User: A phenylalanine sits among charged residues on a helix of SsrA-binding protein, at the site where an 88-residue minibinder is modelled. How do replacements in the binder affect the fit?

The target is: MTSTRSAAATAETNGRQRDRVVTTNRRAFHDYLVVDSVEAGLALTGTEIKSIREGKVTISEAYARIDNNELWLVGSHVSPYSHGNRANHDPDRPRKLLVHKRQLRDLRVNIEQKGMTLVPLRLVLRRGRAKVDIGIVRGKKLYDKREASAERQSRRDVERALRDRD

The starting binder is: NKLLERFLQLKNNFEFAEVDDDDEDDDFDEMLEEVESKNFKSEDDAFEDLNFALVDFRKSAKRKGKKAGKKKFIKLMKAFLKKFEKNQ

Co-folded model of the target and the binder:
Amino acid sequence: MTSTRSAAATAETNGRQRDRVVTTNRRAFHDYLVVDSVEAGLALTGTEIKSIREGKVTISEAYARIDNNELWLVGSHVSPYSHGNRANHDPDRPRKLLVHKRQLRDLRVNIEQKGMTLVPLRLVLRRGRAKVDIGIVRGKKLYDKREASAERQSRRDVERALRDRD
Amino acid sequence: NKLLERFLQLKNNFEFAEVDDDDEDDDFDEMLEEVESKNFKSEDDAFEDLNFALVDFRKSAKRKGKKAGKKKFIKLMKAFLKKFEKNQ
Repeated sequence: MTSTRSAAATAETNGRQRDRVVTTNRRAFHDYLVVDSVEAGLALTGTEIKSIREGKVTISEAYARIDNNELWLVGSHVSPYSHGNRANHDPDRPRKLLVHKRQLRDLRVNIEQKGMTLVPLRLVLRRGRAKVDIGIVRGKKLYDKREASAERQSRRDVERALRDRD
Repeated sequence: NKLLERFLQLKNNFEFAEVDDDDEDDDFDEMLEEVESKNFKSEDDAFEDLNFALVDFRKSAKRKGKKAGKKKFIKLMKAFLKKFEKNQ
């Protein structure tokens, strides 16, 4: 029955039909503490979406900012589309992120009052449309002795959580 | 276990509902099932993937007008730890 495992692996691959993850910013979780996230649409040209469908996009150097009551993704790179005798896009242009007005107001509070930074965590395709998970993050501290105290606190929290909520 | 310490720091940095909703949660069950198919090459892989799973977990709860449940997150964290150890 060795072929049963092959069928199970195929079924697992098909279980992600709703979203296709195109690229991730894995280093964000090492560079920052992620406090929350917001899903945003991404306004793209026809050549940009084609390049993104081919996976030719990077977001690891990108961040989001609010400018004139709009949310913008800055520092993303979308390679020129390979079949573009037509006018191609600027690979590094700022790109508009699409969020609801309420979400924009909340993001502004996080930036201006709480000192948070906005970084892209992941770009996905949902039914052919690009969506970006924008992380609300803050920097990590670089102190060795405070880290030791945080580890002891974490250990106590483990004991409490496991004992109380098993 | 260094991975467990990193996961606990992650847990301590977010607000979770102290009492989980007892309702059926197909999205959460799917997240748990997906853990079984993962192949963690390193602690960093497992940590990064748990972070993305947490993003998805919190997003799913927000969509339902709820705060993410503490017990469900702990269950997810334990599944990641078990799978990481199995992959070693």

Expert: Every structure and outcome here is computed, with binding judged from predicted interfaces rather than measured. That phenylalanine is the target's F29, near a strand running from L33 to V38. The binder's third helix lies across this region, while its first and fourth helices reach a distant helical stretch of the target around V158. Each variant is compared with the reference, the best design so far.

User: What does R to Y at position 58, in the third helix, do?

Expert: It ranks lower, so the starting design remains the reference. The arginine forms a salt bridge with target D36 and a hydrogen bond to the V35 backbone. The tyrosine variant has no reliable pose, leaving the cause uncertain.

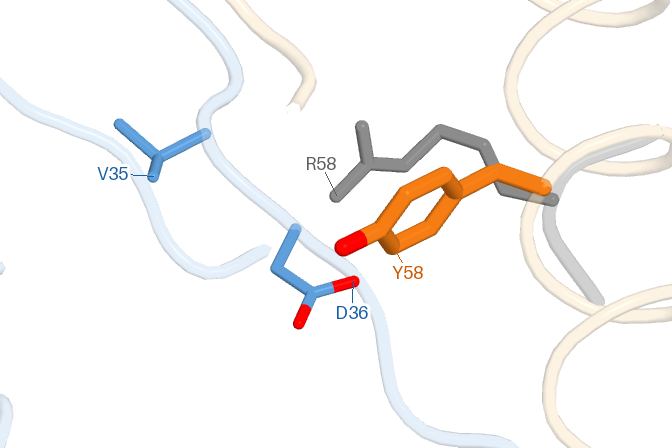
R to Y at position 58 near target V35 and D36, with the old side chain gray, the new one orange and target residues blue. Each close-up shows one of several predicted models, with close polar atoms joined by dashes; the description keeps to bonds found in a majority of the models.

User: How about E to P at position 48 with D to N at position 56, in the same helix?

Expert: The pair is computed to be strongly unfavorable and is dropped. Binder E48 contacts target R26 and H30, and binder D56 pairs with target R122. The variant cannot be placed with confidence. Proline may disrupt the helix, but the two effects cannot be separated.

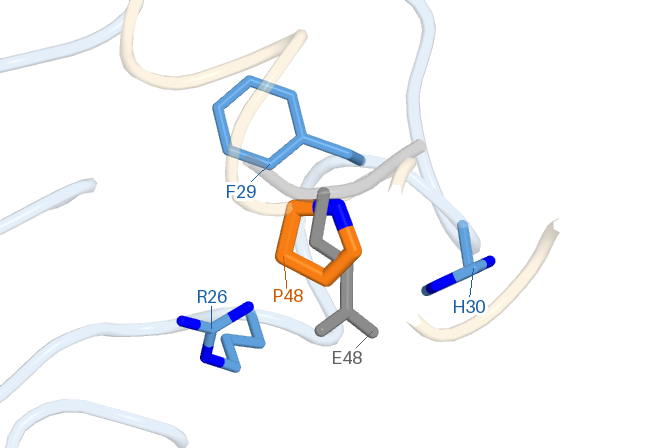
E to P at position 48, shown with target R26, F29 and H30.

User: And S to R at position 37, in the second helix?

Expert: This is predicted to improve binding and becomes the reference. Neither side chain holds a steady contact with the target, so the benefit seems indirect. Elsewhere, binder E48 and R63 gain salt bridges to target K140 and D19, and binder N51 gains a hydrogen bond to the target's V34 backbone.

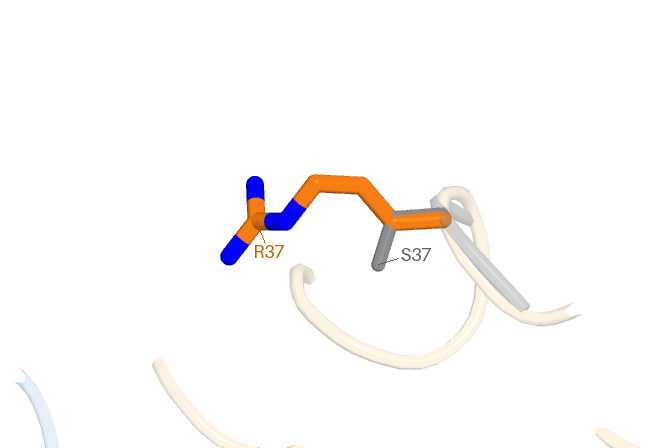
S to R at position 37, with no target residue near enough to draw.

User: What comes of E to I at position 48 together with N to I at position 51?

Expert: The variant ranks higher, and both replacements carry forward. E48 gives up its bonds to target H30 and K140, and N51 its bond to the V34 backbone. In a shifted pose, I48 rests against target R26 and F29, and I51 against F29 and V34, while binder D45 pairs with R26. Nonpolar side chains plausibly suit the aromatic ring and neighboring valine, though neither isoleucine can take the credit alone.

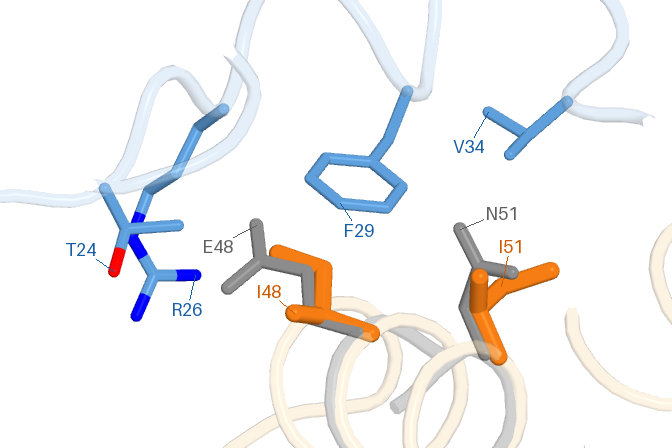
E to I at position 48 and N to I at position 51, with target T24, R26, F29 and V34.

User: Further along that helix, what about V to S at position 55?

Expert: Predicted binding is greatly impaired, so the valine stays. It fits against target D36 and S37, which serine only grazes. Although those neighbors are polar, the position appears to need nonpolar bulk.

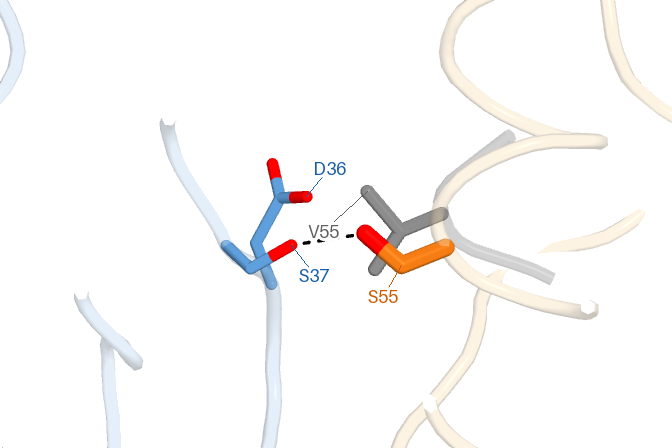
V to S at position 55 beside target D36 and S37.

User: How does R to I at position 58 fare?

Expert: It is computed to be favorable and joins the reference. The arginine's bonds to target V35 and D36 disappear, and isoleucine makes no lasting contact. The pose shifts, however: binder N12 gains a backbone hydrogen bond to target R138, and binder N13 settles against V34, bonding to its backbone. The salt bridge is thus dispensable, and isoleucine may permit a seating that the bulkier tyrosine does not.

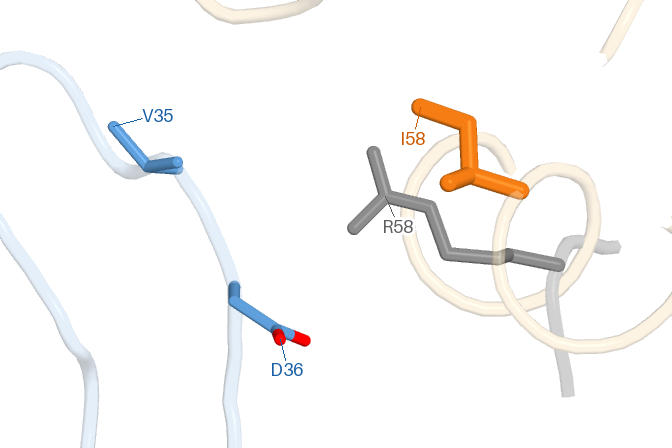
R to I at position 58 near target V35 and D36.

User: Suppose I to N at position 48 is combined with D to F at position 56?

Expert: That variant ranks far lower and is set aside. In the reference, I48 covers target R26 and F29, while D56 no longer has a steady partner. No trustworthy pose emerges. Losing nonpolar contact with F29 could matter, but either replacement might be responsible.

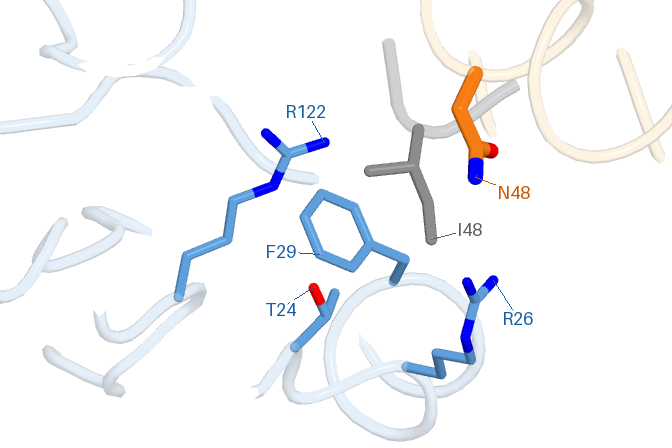
I to N at position 48, with target T24, R26, F29 and R122.

User: What happens with M to Y at position 77, in the fourth helix?

Expert: The replacement is computed to be very unfavorable, and methionine is retained. M77 has no consistent contact with the target, and the variant's placement is uncertain, so the contacts offer no explanation.

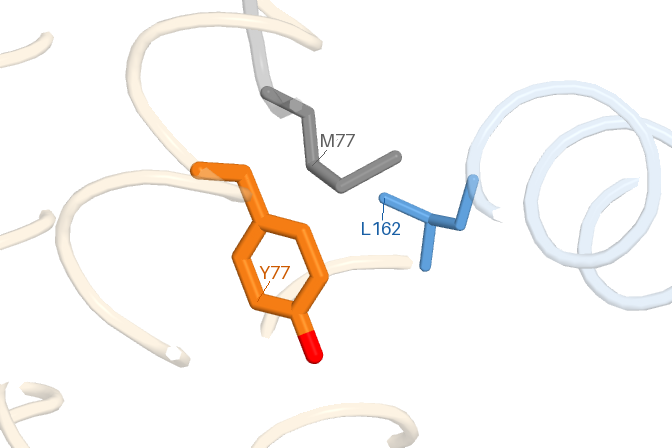
M to Y at position 77 near target L162.

User: And F to W at position 14, in the loop after the first helix?

Expert: It ranks much lower, leaving the reference as it is. Phenylalanine lies against target V35, whereas tryptophan spreads from V34 to S37. The pose moves, and binder N12 and N13 lose their hydrogen bonds to target R138 and V34. The larger ring seems to gain its contacts at its neighbors' expense.

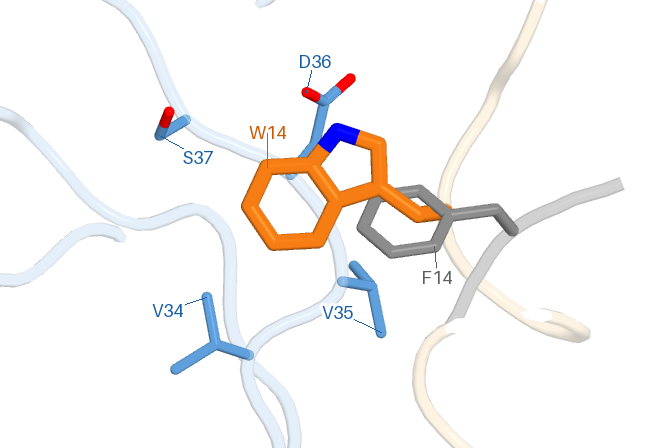
F to W at position 14 along target V34, V35, D36 and S37.

User: What is the effect of K to Q at position 59, in the third helix?

Expert: It is predicted to impair binding severely, so lysine stays. K59 forms a salt bridge with target D36 and a hydrogen bond to the S37 backbone. Glutamine bonds to target D133 instead, in a shifted pose that again loses the hydrogen bonds of binder N12 and N13. The lysine's charge and reach probably help position the binder.

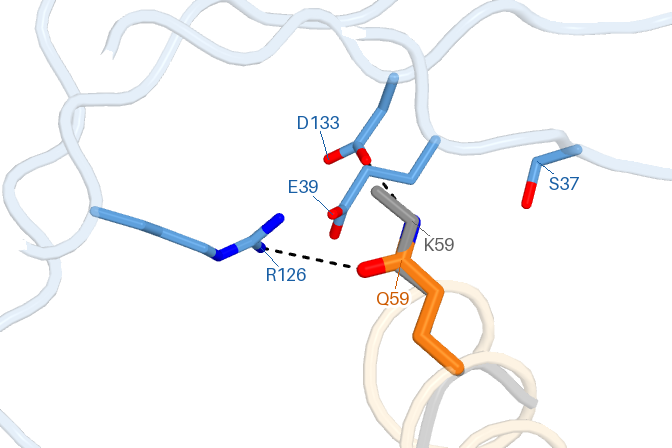
K to Q at position 59, with target S37, E39, R126 and D133.

User: How does N to S at position 12, in the first helix, compare?

Expert: This ranks lower and is not kept. The backbone hydrogen bond to target R138 fades to a glancing contact, and binder N13 loses its packing against target V34. Serine has the same backbone atoms, so the asparagine side chain may help hold them in place.

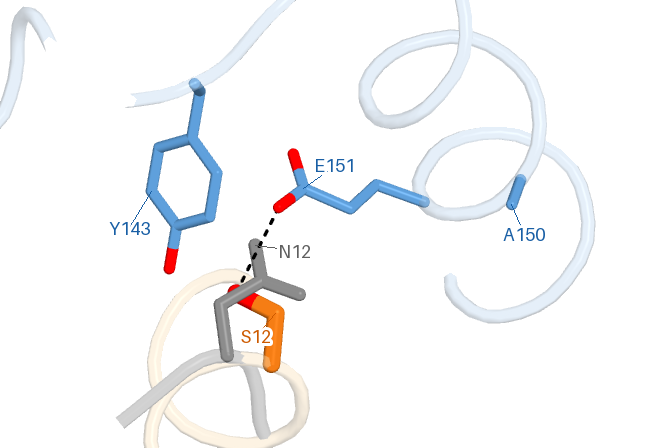
N to S at position 12, with target Y143, A150 and E151.

User: And N to A at position 12?

Expert: Alanine is computed to be highly unfavorable, and asparagine remains. The bond to target R138 goes, and binder N13 loses both its packing and its hydrogen bond at target V34. The larger penalty than with serine suggests that a polar side chain helps support this segment.

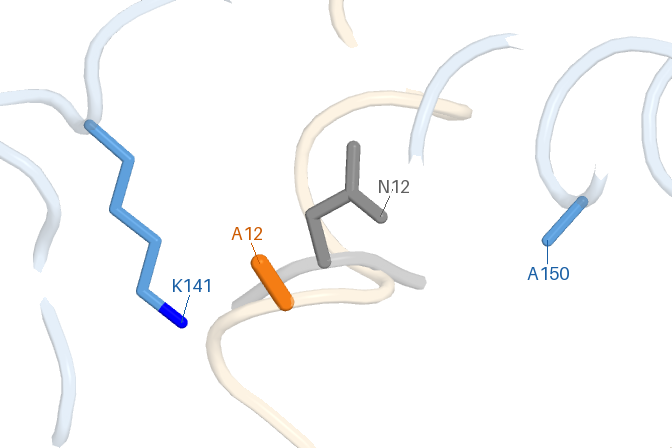
N to A at position 12 near target K141 and A150.

User: What about L to I at position 8, in the same helix?

Expert: Binding is predicted to be impaired, so leucine is kept. It meets target V158, while isoleucine meets S154 and R155. Binder N12 and N13 lose their bonds to target R138 and V34. The two side chains are equal in size, which points to shape as the likely difference.

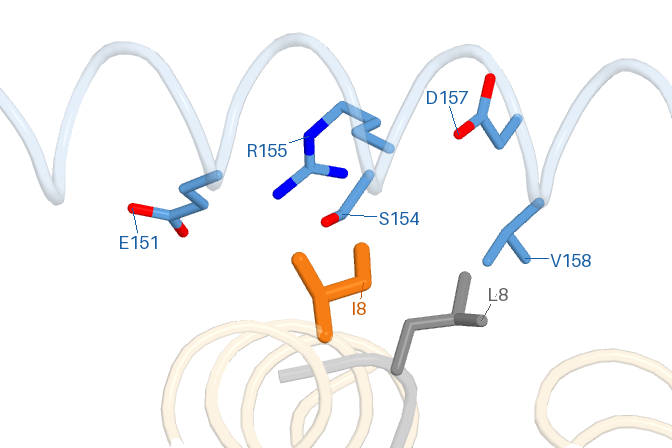
L to I at position 8, with target S154, R155 and V158.

User: What does K to N at position 59 give?

Expert: A far lower rank, with no change of reference. Like glutamine, asparagine trades the bonds to target D36 and S37 for one to D133. The pose shifts and the hydrogen bonds of binder N12 and N13 go, supporting the inference that a neutral amide cannot stand in for this lysine.

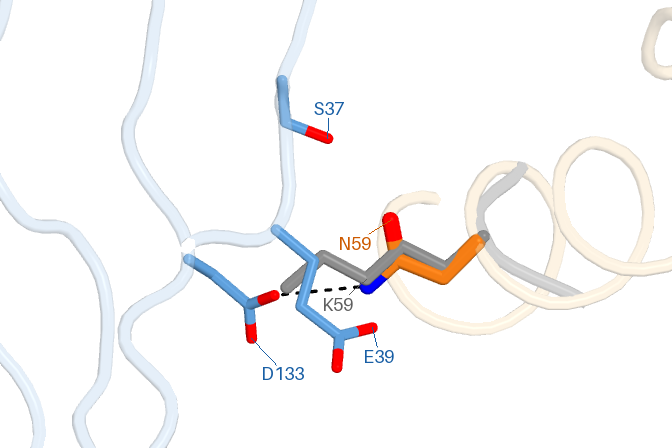
K to N at position 59, with target S37, E39 and D133.

User: How about K to E at position 70, in the fourth helix?

Expert: It is computed to be unfavorable and is discarded. Lysine lies close to the like charge of target R160, so a reversal might seem helpful, but glutamate finds no steady partner. The contacts do not account for the drop.

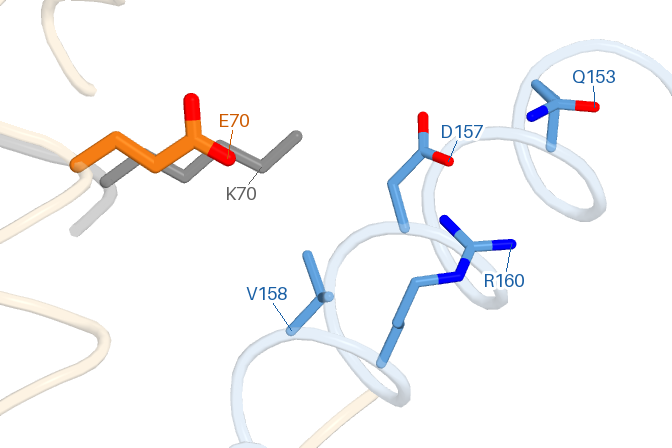
K to E at position 70, with target Q153, D157, V158 and R160.

User: And D to Y at position 56, in the third helix?

Expert: The variant ranks far below the reference, which stands. D56 makes no persistent contact, yet with tyrosine there is no dependable pose. Every variant replacing this aspartate fares badly, though only this one isolates it, and the reason is unclear.

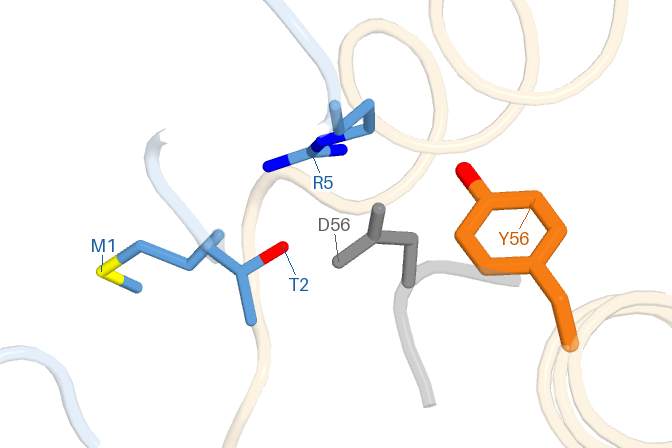
D to Y at position 56, with target M1, T2 and R5.

User: What follows from K to S at position 11, in the first helix, with E to P at position 15, in the loop?

Expert: Together they are predicted to impair binding, and neither is adopted. K11 forms a salt bridge with target D157, whereas serine just brushes V158. Position 15 has no stable contact before or after. The pose shifts, parting binder L8 from target V158 and breaking the hydrogen bonds of N12 and N13. Either the lost charge or the proline's rigidity could contribute.

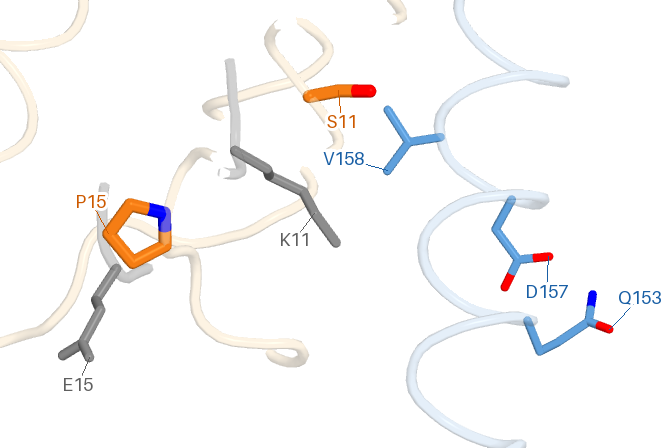
K to S at position 11 and E to P at position 15, with target Q153, D157 and V158.

User: What about K to E at position 78, in the fourth helix?

Expert: It ranks about level, so the reference is unchanged. Lysine hydrogen-bonds to the backbone of target A161 and D164, while glutamate simply rests against A161. New packing by binder L8, I74 and M77 against target S154, D157 and V158 may compensate.

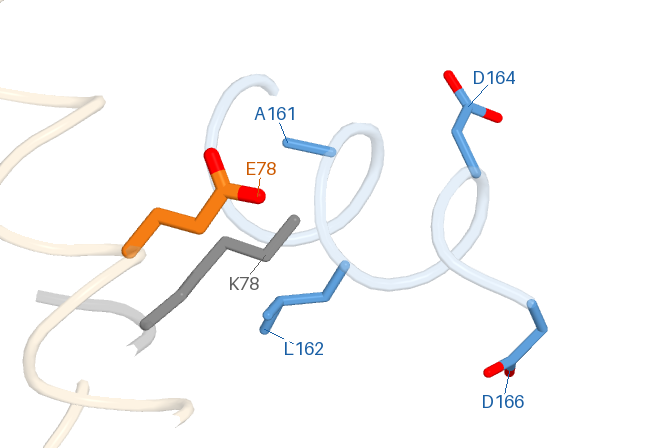
K to E at position 78, with target A161, L162, D164 and D166.

User: Which design is best overall?

Expert: The one carrying S to R at position 37, E to I at position 48, N to I at position 51 and R to I at position 58. It ranks far higher than the start, with a confidently predicted interface.

Its sequence is: NKLLERFLQLKNNFEFAEVDDDDEDDDFDEMLEEVERKNFKSEDDAFIDLIFALVDFIKSAKRKGKKAGKKKFIKLMKAFLKKFEKNQ

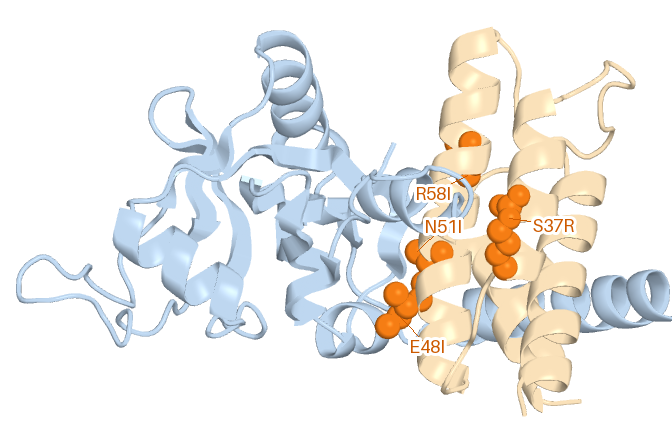
The final complex, with the target pale blue, the binder pale orange and side chains that differ from the start as orange spheres.

User: So what does this target want from a binder?

Expert: The predictions favor nonpolar side chains around target F29, supplied by binder I48 and I51, introduced together, and by F52, which is never varied. Along the target strand, they favor valine at binder position 55 and lysine at 59 facing D36, with phenylalanine at 14 against V35. Binder N12 and N13 provide hydrogen bonds to target R138 and V34 that many lower-ranking variants lose, and leucine at position 8 suits target V158. Arginine at binder position 37 and isoleucine at 58 appear to help indirectly, while 78 tolerates a charge reversal.

The predictions argue against shrinking binder positions 12 or 55, neutral amides at 59, isoleucine at 8, glutamate at 70, tryptophan at 14, and tyrosine at 56, 58 or 77. Above all, they seem to favor side chains that preserve the binder's seating on the target strand over those that merely add contacts.